# Designing a nanobody against a methyltransferase DNA binding protein

The target was Methylated-DNA-(Protein)-cysteine S-methyltransferase DNA binding protein.

Target sequence: MQQEPDEFAELVLEVAERIPPGRVLSYGDVAELLGRGGPRQVGRVMARWGGGVPWWRVIRADGSPPPGHEVRALQEYLAEGTPLGQDGTRVDMRRARWDGRS

Starting nanobody, numbered sequentially along the chain: EVKLVESGGGLVQPGGSLRLSCAASGFAVSSYAMGWYRQTPGKQRDLVADITVVGLIKYGDSVKGRFTISRDNTKNTVYLQMNSLKPEDTAVYYCARRRILGGTREYYWGQGTQVTVSS

Backbone model:
Amino acid sequence: MQQEPDEFAELVLEVAERIPPGRVLSYGDVAELLGRGGPRQVGRVMARWGGGVPWWRVIRADGSPPPGHEVRALQEYLAEGTPLGQDGTRVDMRRARWDGRS
Amino acid sequence: EVKLVESGGGLVQPGGSLRLSCAASGFAVSSYAMGWYRQTPGKQRDLVADITVVGLIKYGDSVKGRFTISRDNTKNTVYLQMNSLKPEDTAVYYCARRRILGGTREYYWGQGTQVTVSS
Repeated sequence: MQQEPDEFAELVLEVAERIPPGRVLSYGDVAELLGRGGPRQVGRVMARWGGGVPWWRVIRADGSPPPGHEVRALQEYLAEGTPLGQDGTRVDMRRARWDGRS
Repeated sequence: EVKLVESGGGLVQPGGSLRLSCAASGFAVSSYAMGWYRQTPGKQRDLVADITVVGLIKYGDSVKGRFTISRDNTKNTVYLQMNSLKPEDTAVYYCARRRILGGTREYYWGQGTQVTVSS
């Protein structure tokens, strides 16, 4: 009865799971790393299926946390030492962006 | 039938090296996330190393810099090169195939191979 994620969705979730604490990727970064899809498709996967992975580490390119989850995401960034911007409401993407290497 | 067969375990002195192999059949190792986990008696299985379909690798904190996971798609085999072994690395090592299904993880486990690091 319940719909399973397709291959693309599984690939997105695997990328998200591998982002280290204190690092982030944008939705577009995930699509670029996979070599397929785009930020909108990645965002839809994260919205629908992302609850079991570190979803706060996949965010908008401007460093904004996922909409509707800002308080929880900021708590996670503080716990993980994720670099934040000057006002403390967004991730500092220049310092926090993961390079795809462990 | 899906099958994972680990080999390469054994007794080794501290500072030594071992290479574990996980031969897969019934599926392509290139199509799934594959990993190595270890377990000591009375404890849960801990991640040692994992490699995703697209080649992203994660190591457990205690093995970073000493262990290397790799995958040979032509032999349908996943390897764990273990260097600078310590007594704390003593455990049963399991190969696993892993999927993420709707935010949950499904594992298919091998039988395990014992690694003992002792003087």

Every structure and binding effect described here was predicted by computation, not measured.

## 1. I57N

The first candidate, I57N in CDR2, scored below the starting design, which remained the reference, or best design so far. I57 had hydrogen-bonded through its backbone to target S102, whereas the asparagine variant could not be placed reliably on the target. A backbone bond does not require isoleucine, so that contact alone does not explain the result.

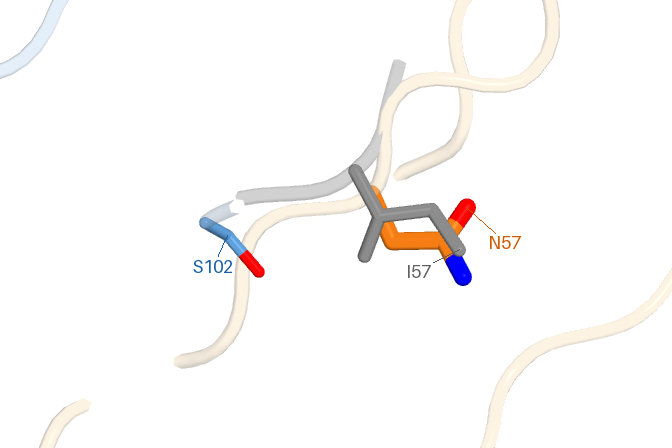
I57N beside target S102, with the old side chain in gray, the new one in orange and target residues in blue. These views use one predicted model apiece and draw its polar contacts as dashes; the text counts only contacts that most of the models share.

## 2. D50Q

D50Q, also in CDR2, was predicted to be very harmful and was dropped. D50 had formed a salt bridge with target R18, and with glutamine there, no dependable binding arrangement emerged. Glutamine is longer and neutral, which suggests that a negative charge facing R18 helped anchor the nanobody.

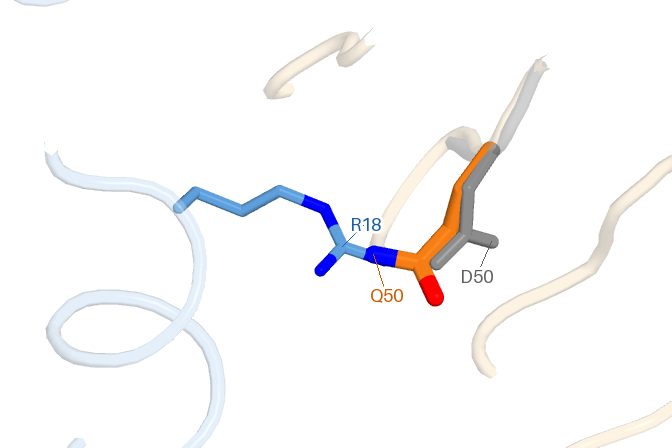
D50Q near target R18, with the variant laid onto the earlier design's pose.

## 3. T52I

With T52I in CDR2, the nanobody was predicted to bind far better, and this candidate became the reference. Threonine had rested against target E14 and R18, while isoleucine lay against E14 and V15. Trading a hydroxyl for more hydrocarbon probably suited the valine and the nonpolar stem of the glutamate on this helix.

CDR3 adjusted too. Binder R98 switched its salt bridge from target E17 to E14, and binder I100 gained contact with target V53.

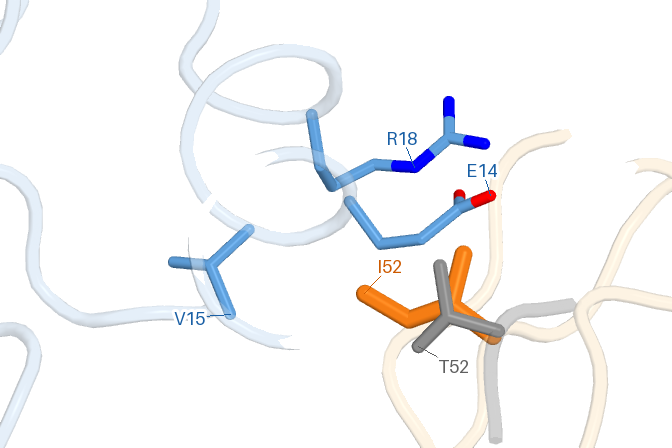
T52I with target E14, V15 and R18.

## 4. I100L

The CDR3 change I100L scored far below the reference and was not kept. Leucine preserved isoleucine's contacts with target L13, E14 and E17 but lost target V53. Binder R105 also lost its hydrogen bond to the backbone of target G52, although binder R98 regained its bridge to E17. The two side chains are isomers, so shape apparently mattered here as well as hydrophobicity.

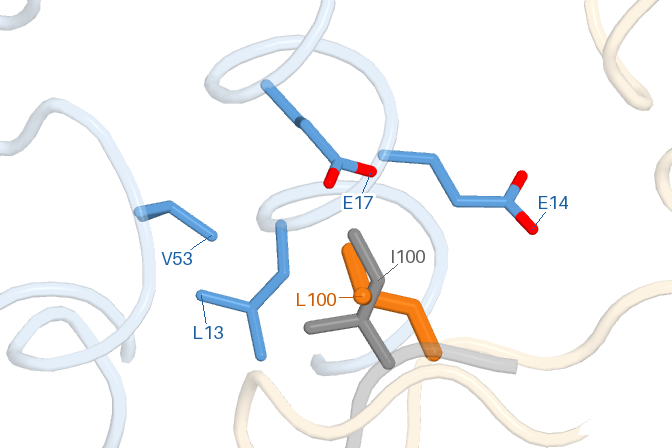
I100L among target L13, E14, E17 and V53.

## 5. R99K

R99K in CDR3 was expected to reduce affinity, so arginine stayed. Lysine kept the salt bridge to target E10 and also packed against that residue, leaving no obvious explanation in the contacts. Arginine's broad, flat charged group may simply fit this acidic surface better.

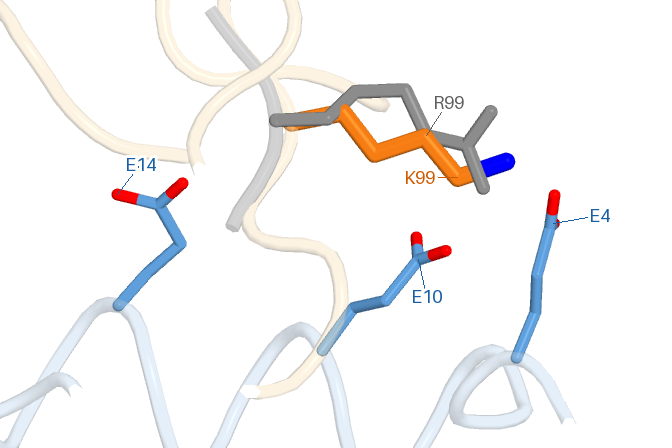
R99K with target E4, E10 and E14.

## 6. R98N

Next door, R98N was predicted to bind far worse and was discarded. R98 had bridged to target E14 while sitting close to the like-charged target R18. Asparagine made no lasting contact. In addition, binder L56 lost its packing against target R18 and L33, and binder I100 lost target V53. The salt bridge, and perhaps arginine's support of its neighbors, seemed to outweigh any repulsion.

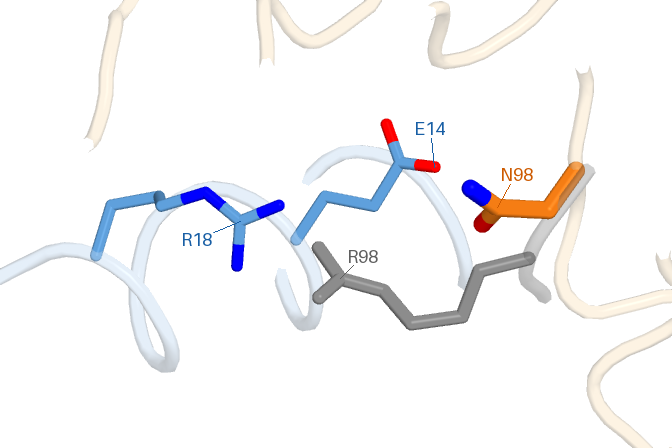
R98N beside target E14 and R18.

## 7. R99D

Reversing a CDR3 charge with R99D scored far below the reference, which stayed in place. The salt bridge to target E10 gave way to a complex with no reliable pose. Aspartate would probably be repelled by the glutamate that arginine had paired with, consistent with the milder penalty for positively charged lysine.

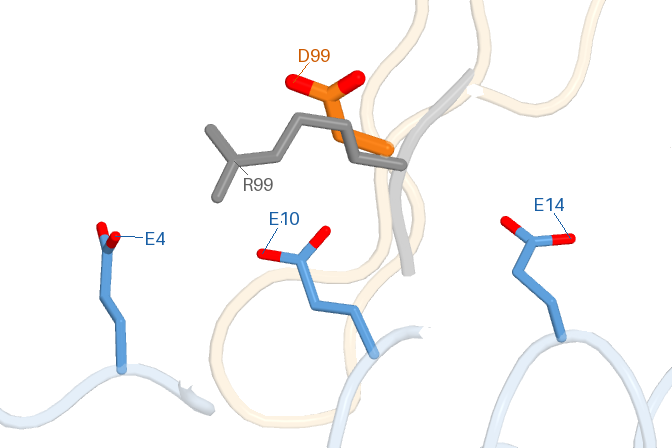
R99D near target E4, E10 and E14, with the variant superimposed on the earlier design's pose.

## 8. G103D

G103D in CDR3 was predicted to be helpful and joined T52I in the reference. Glycine had made no consistent contact, but aspartate hydrogen-bonded to the backbone of target G52, and binder L101 gained packing against target P5. The benefit could have come from these contacts or from replacing a flexible glycine and steadying the loop.

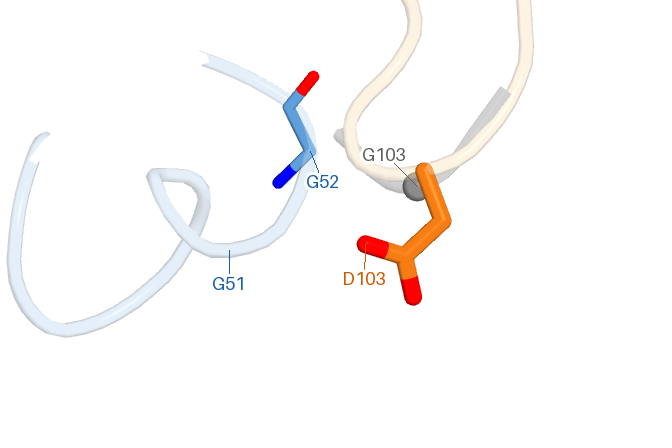
G103D beside target G51 and G52.

## 9. L101S

A large loss of affinity was expected from L101S in CDR3, and it was set aside. Leucine had lain against target E4 and P5, near the start of the chain. Serine only grazed P5, and binder D103 lost its bond to target G52. A small polar side chain probably could not replace leucine's contact with the proline ring.

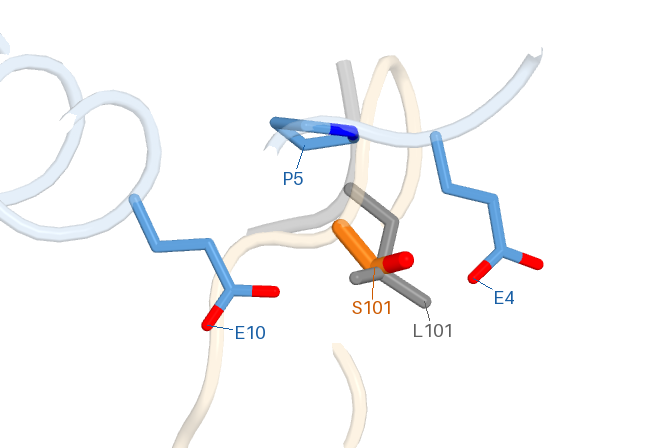
L101S with target E4, P5 and E10.

## 10. L101D

At the same position, L101D was predicted to be very harmful, and leucine was retained. Packing against target E4 and P5 was replaced by a negative charge close to E4. Repulsion may have contributed, but neutral serine had also fared badly, so the loss of nonpolar bulk is the simpler shared explanation.

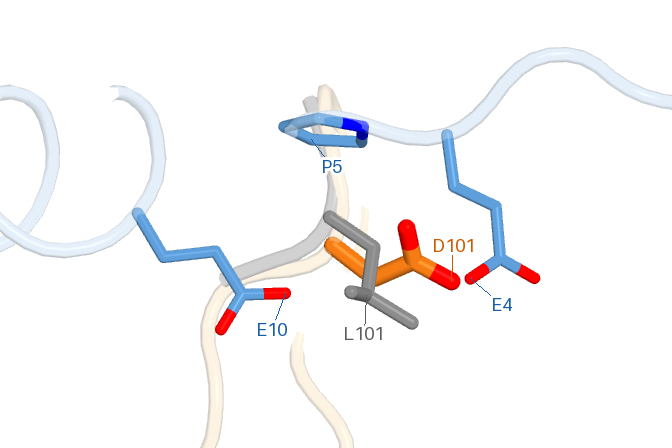
L101D with target E4, P5 and E10.

## 11. I100N

The I100N candidate scored below the reference and went no further. In this CDR3 position, asparagine still packed against target L13 and E14, and it formed a backbone hydrogen bond to E14 and a hydrogen bond to E17. Contact with target V53 vanished, as did the bond from binder D103 to target G52. Both replacements for I100 lost target V53, hinting that this contact mattered, though the new polar bonds may have softened the cost here.

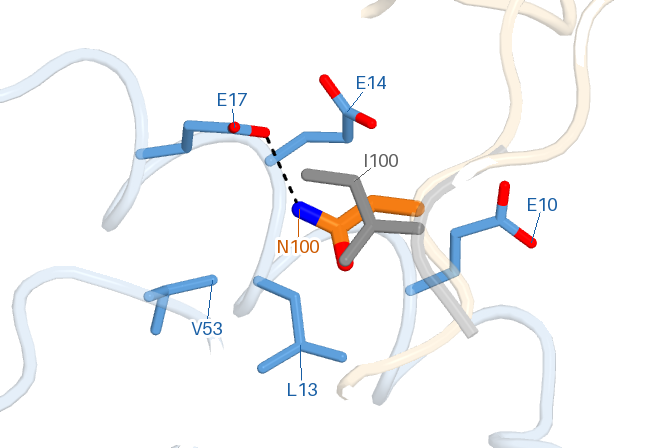
I100N among target E10, L13, E14, E17 and V53.

## 12. D103S

D103S in CDR3 was predicted to be harmless but no improvement, so aspartate stayed. Serine merely brushed target G52, where aspartate had made a hydrogen bond. That cast doubt on the bond as the source of the gain from G103D.

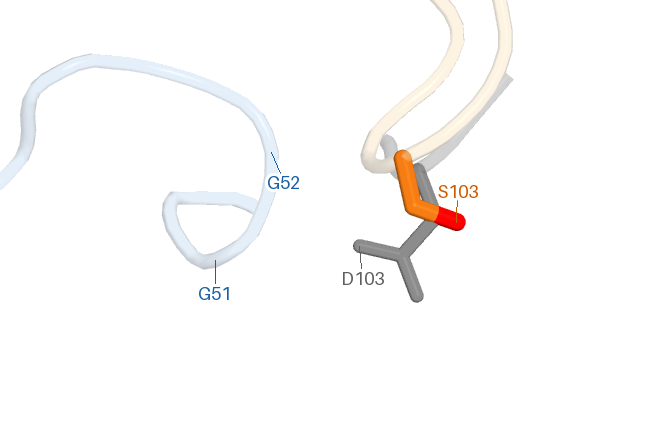
D103S beside target G51 and G52.

## 13. D103T

D103T scored about level with the reference and was not adopted. Threonine gave up the hydrogen bond and made only glancing contact with target G51 and G52. With aspartate, serine and threonine performing alike, the advantage plausibly came from having a less flexible residue than glycine.

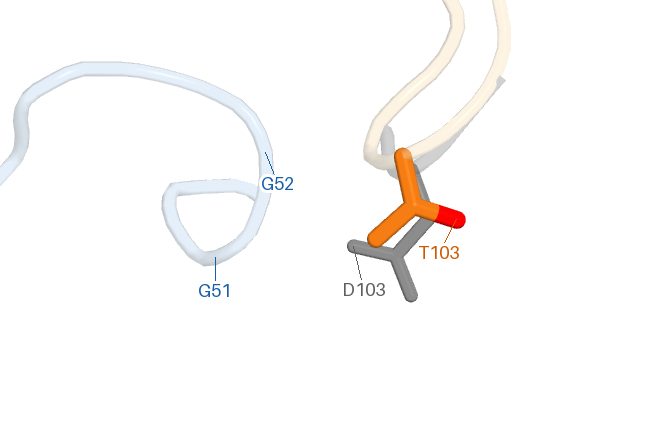
D103T beside target G51 and G52.

## 14. A33L

In CDR1, A33L was expected to enhance affinity and was carried into the reference. Alanine had scarcely reached target E14, whereas the longer leucine packed against it. More of CDR1 engaged as well: binder S31 packed against and hydrogen-bonded to target E7, and binder Y32 settled against target E10.

Binder V53 lost its packing with target L11, and binder L56 with target R18, while binder R98 no longer sat close to R18's positive charge. On balance, the extra bulk seemed to seat the nanobody better along the helix.

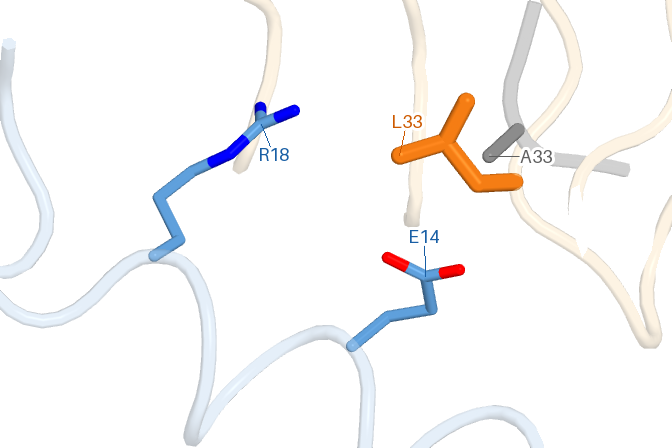
A33L with target E14 and R18.

## 15. A28N

Predicted binding was essentially unchanged by A28N in CDR1, and alanine was kept. Both side chains only skimmed target E7, as might be expected of a position on the rim of the interface.

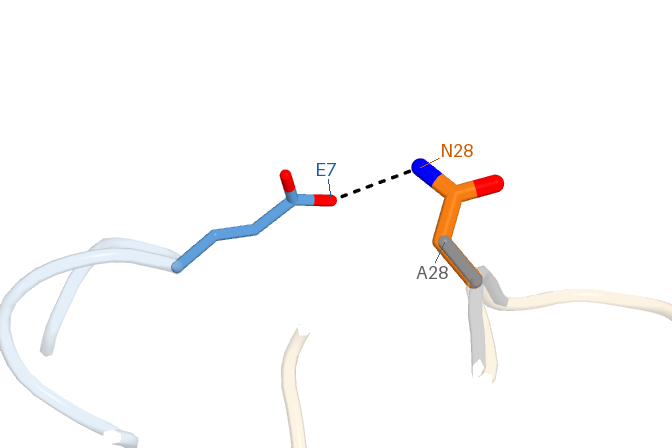
A28N near target E7.

## 16. V53I

The CDR2 change V53I scored about the same as the reference and was not kept. Valine and isoleucine both packed against target L34, while binder L56 lost contact with target L33. The extra carbon apparently offered no net benefit.

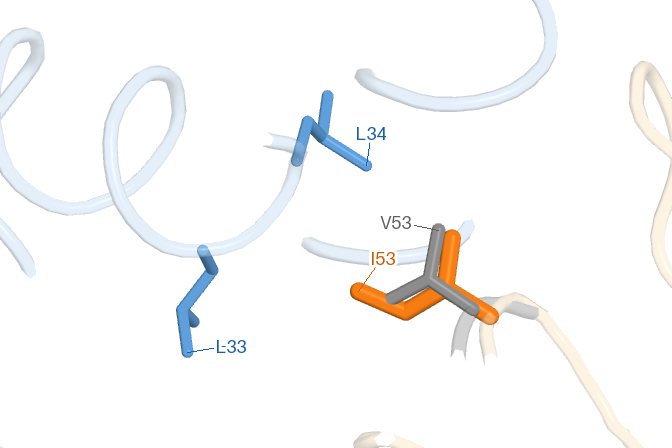
Binder V53I with target L33 and L34.

## The final design

The best design combined A33L, T52I and G103D and was predicted to bind far better than the start, with a confidently modelled interface.

Final sequence: EVKLVESGGGLVQPGGSLRLSCAASGFAVSSYLMGWYRQTPGKQRDLVADIIVVGLIKYGDSVKGRFTISRDNTKNTVYLQMNSLKPEDTAVYYCARRRILGDTREYYWGQGTQVTVSS

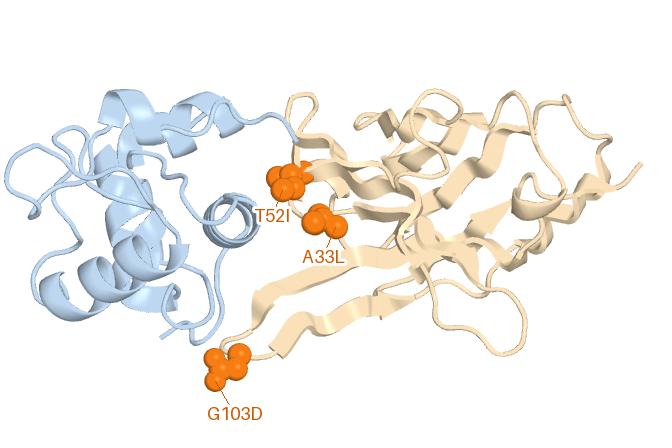
The whole final complex, with the target in pale blue, the binder in pale orange and side chains that differ from the start as orange spheres.

## What this target wants from a binder

The predictions favor charges that complement a largely acidic surface. In the final model, binder R98 paired with target E14, R99 with target E4 and E10, and R105 with target E17. The target's positive R18 was met by binder D50.

They also favor well-fitted nonpolar side chains among those charges. Leucine at binder position 33 and isoleucines at 52 and 100 all gathered around target E14. Binder L56 covered target V15, L33, W98 and G100, and either valine or isoleucine at binder position 53 suited target L34. Binder S31 and Y32 extended the interface to target E7 and E10.

Leucine was preferred at binder position 101, and a small polar or acidic residue over glycine at 103, although neither was among the final model's main contacts. Position 28 tolerated asparagine.

The predictions argue against neutralizing binder D50 or R98, reversing the charge at 99, or putting polar residues at 100 or 101. Even the conservative R99K and I100L were predicted to be harmful, the latter severely, so side-chain shape appears to matter alongside charge and hydrophobicity.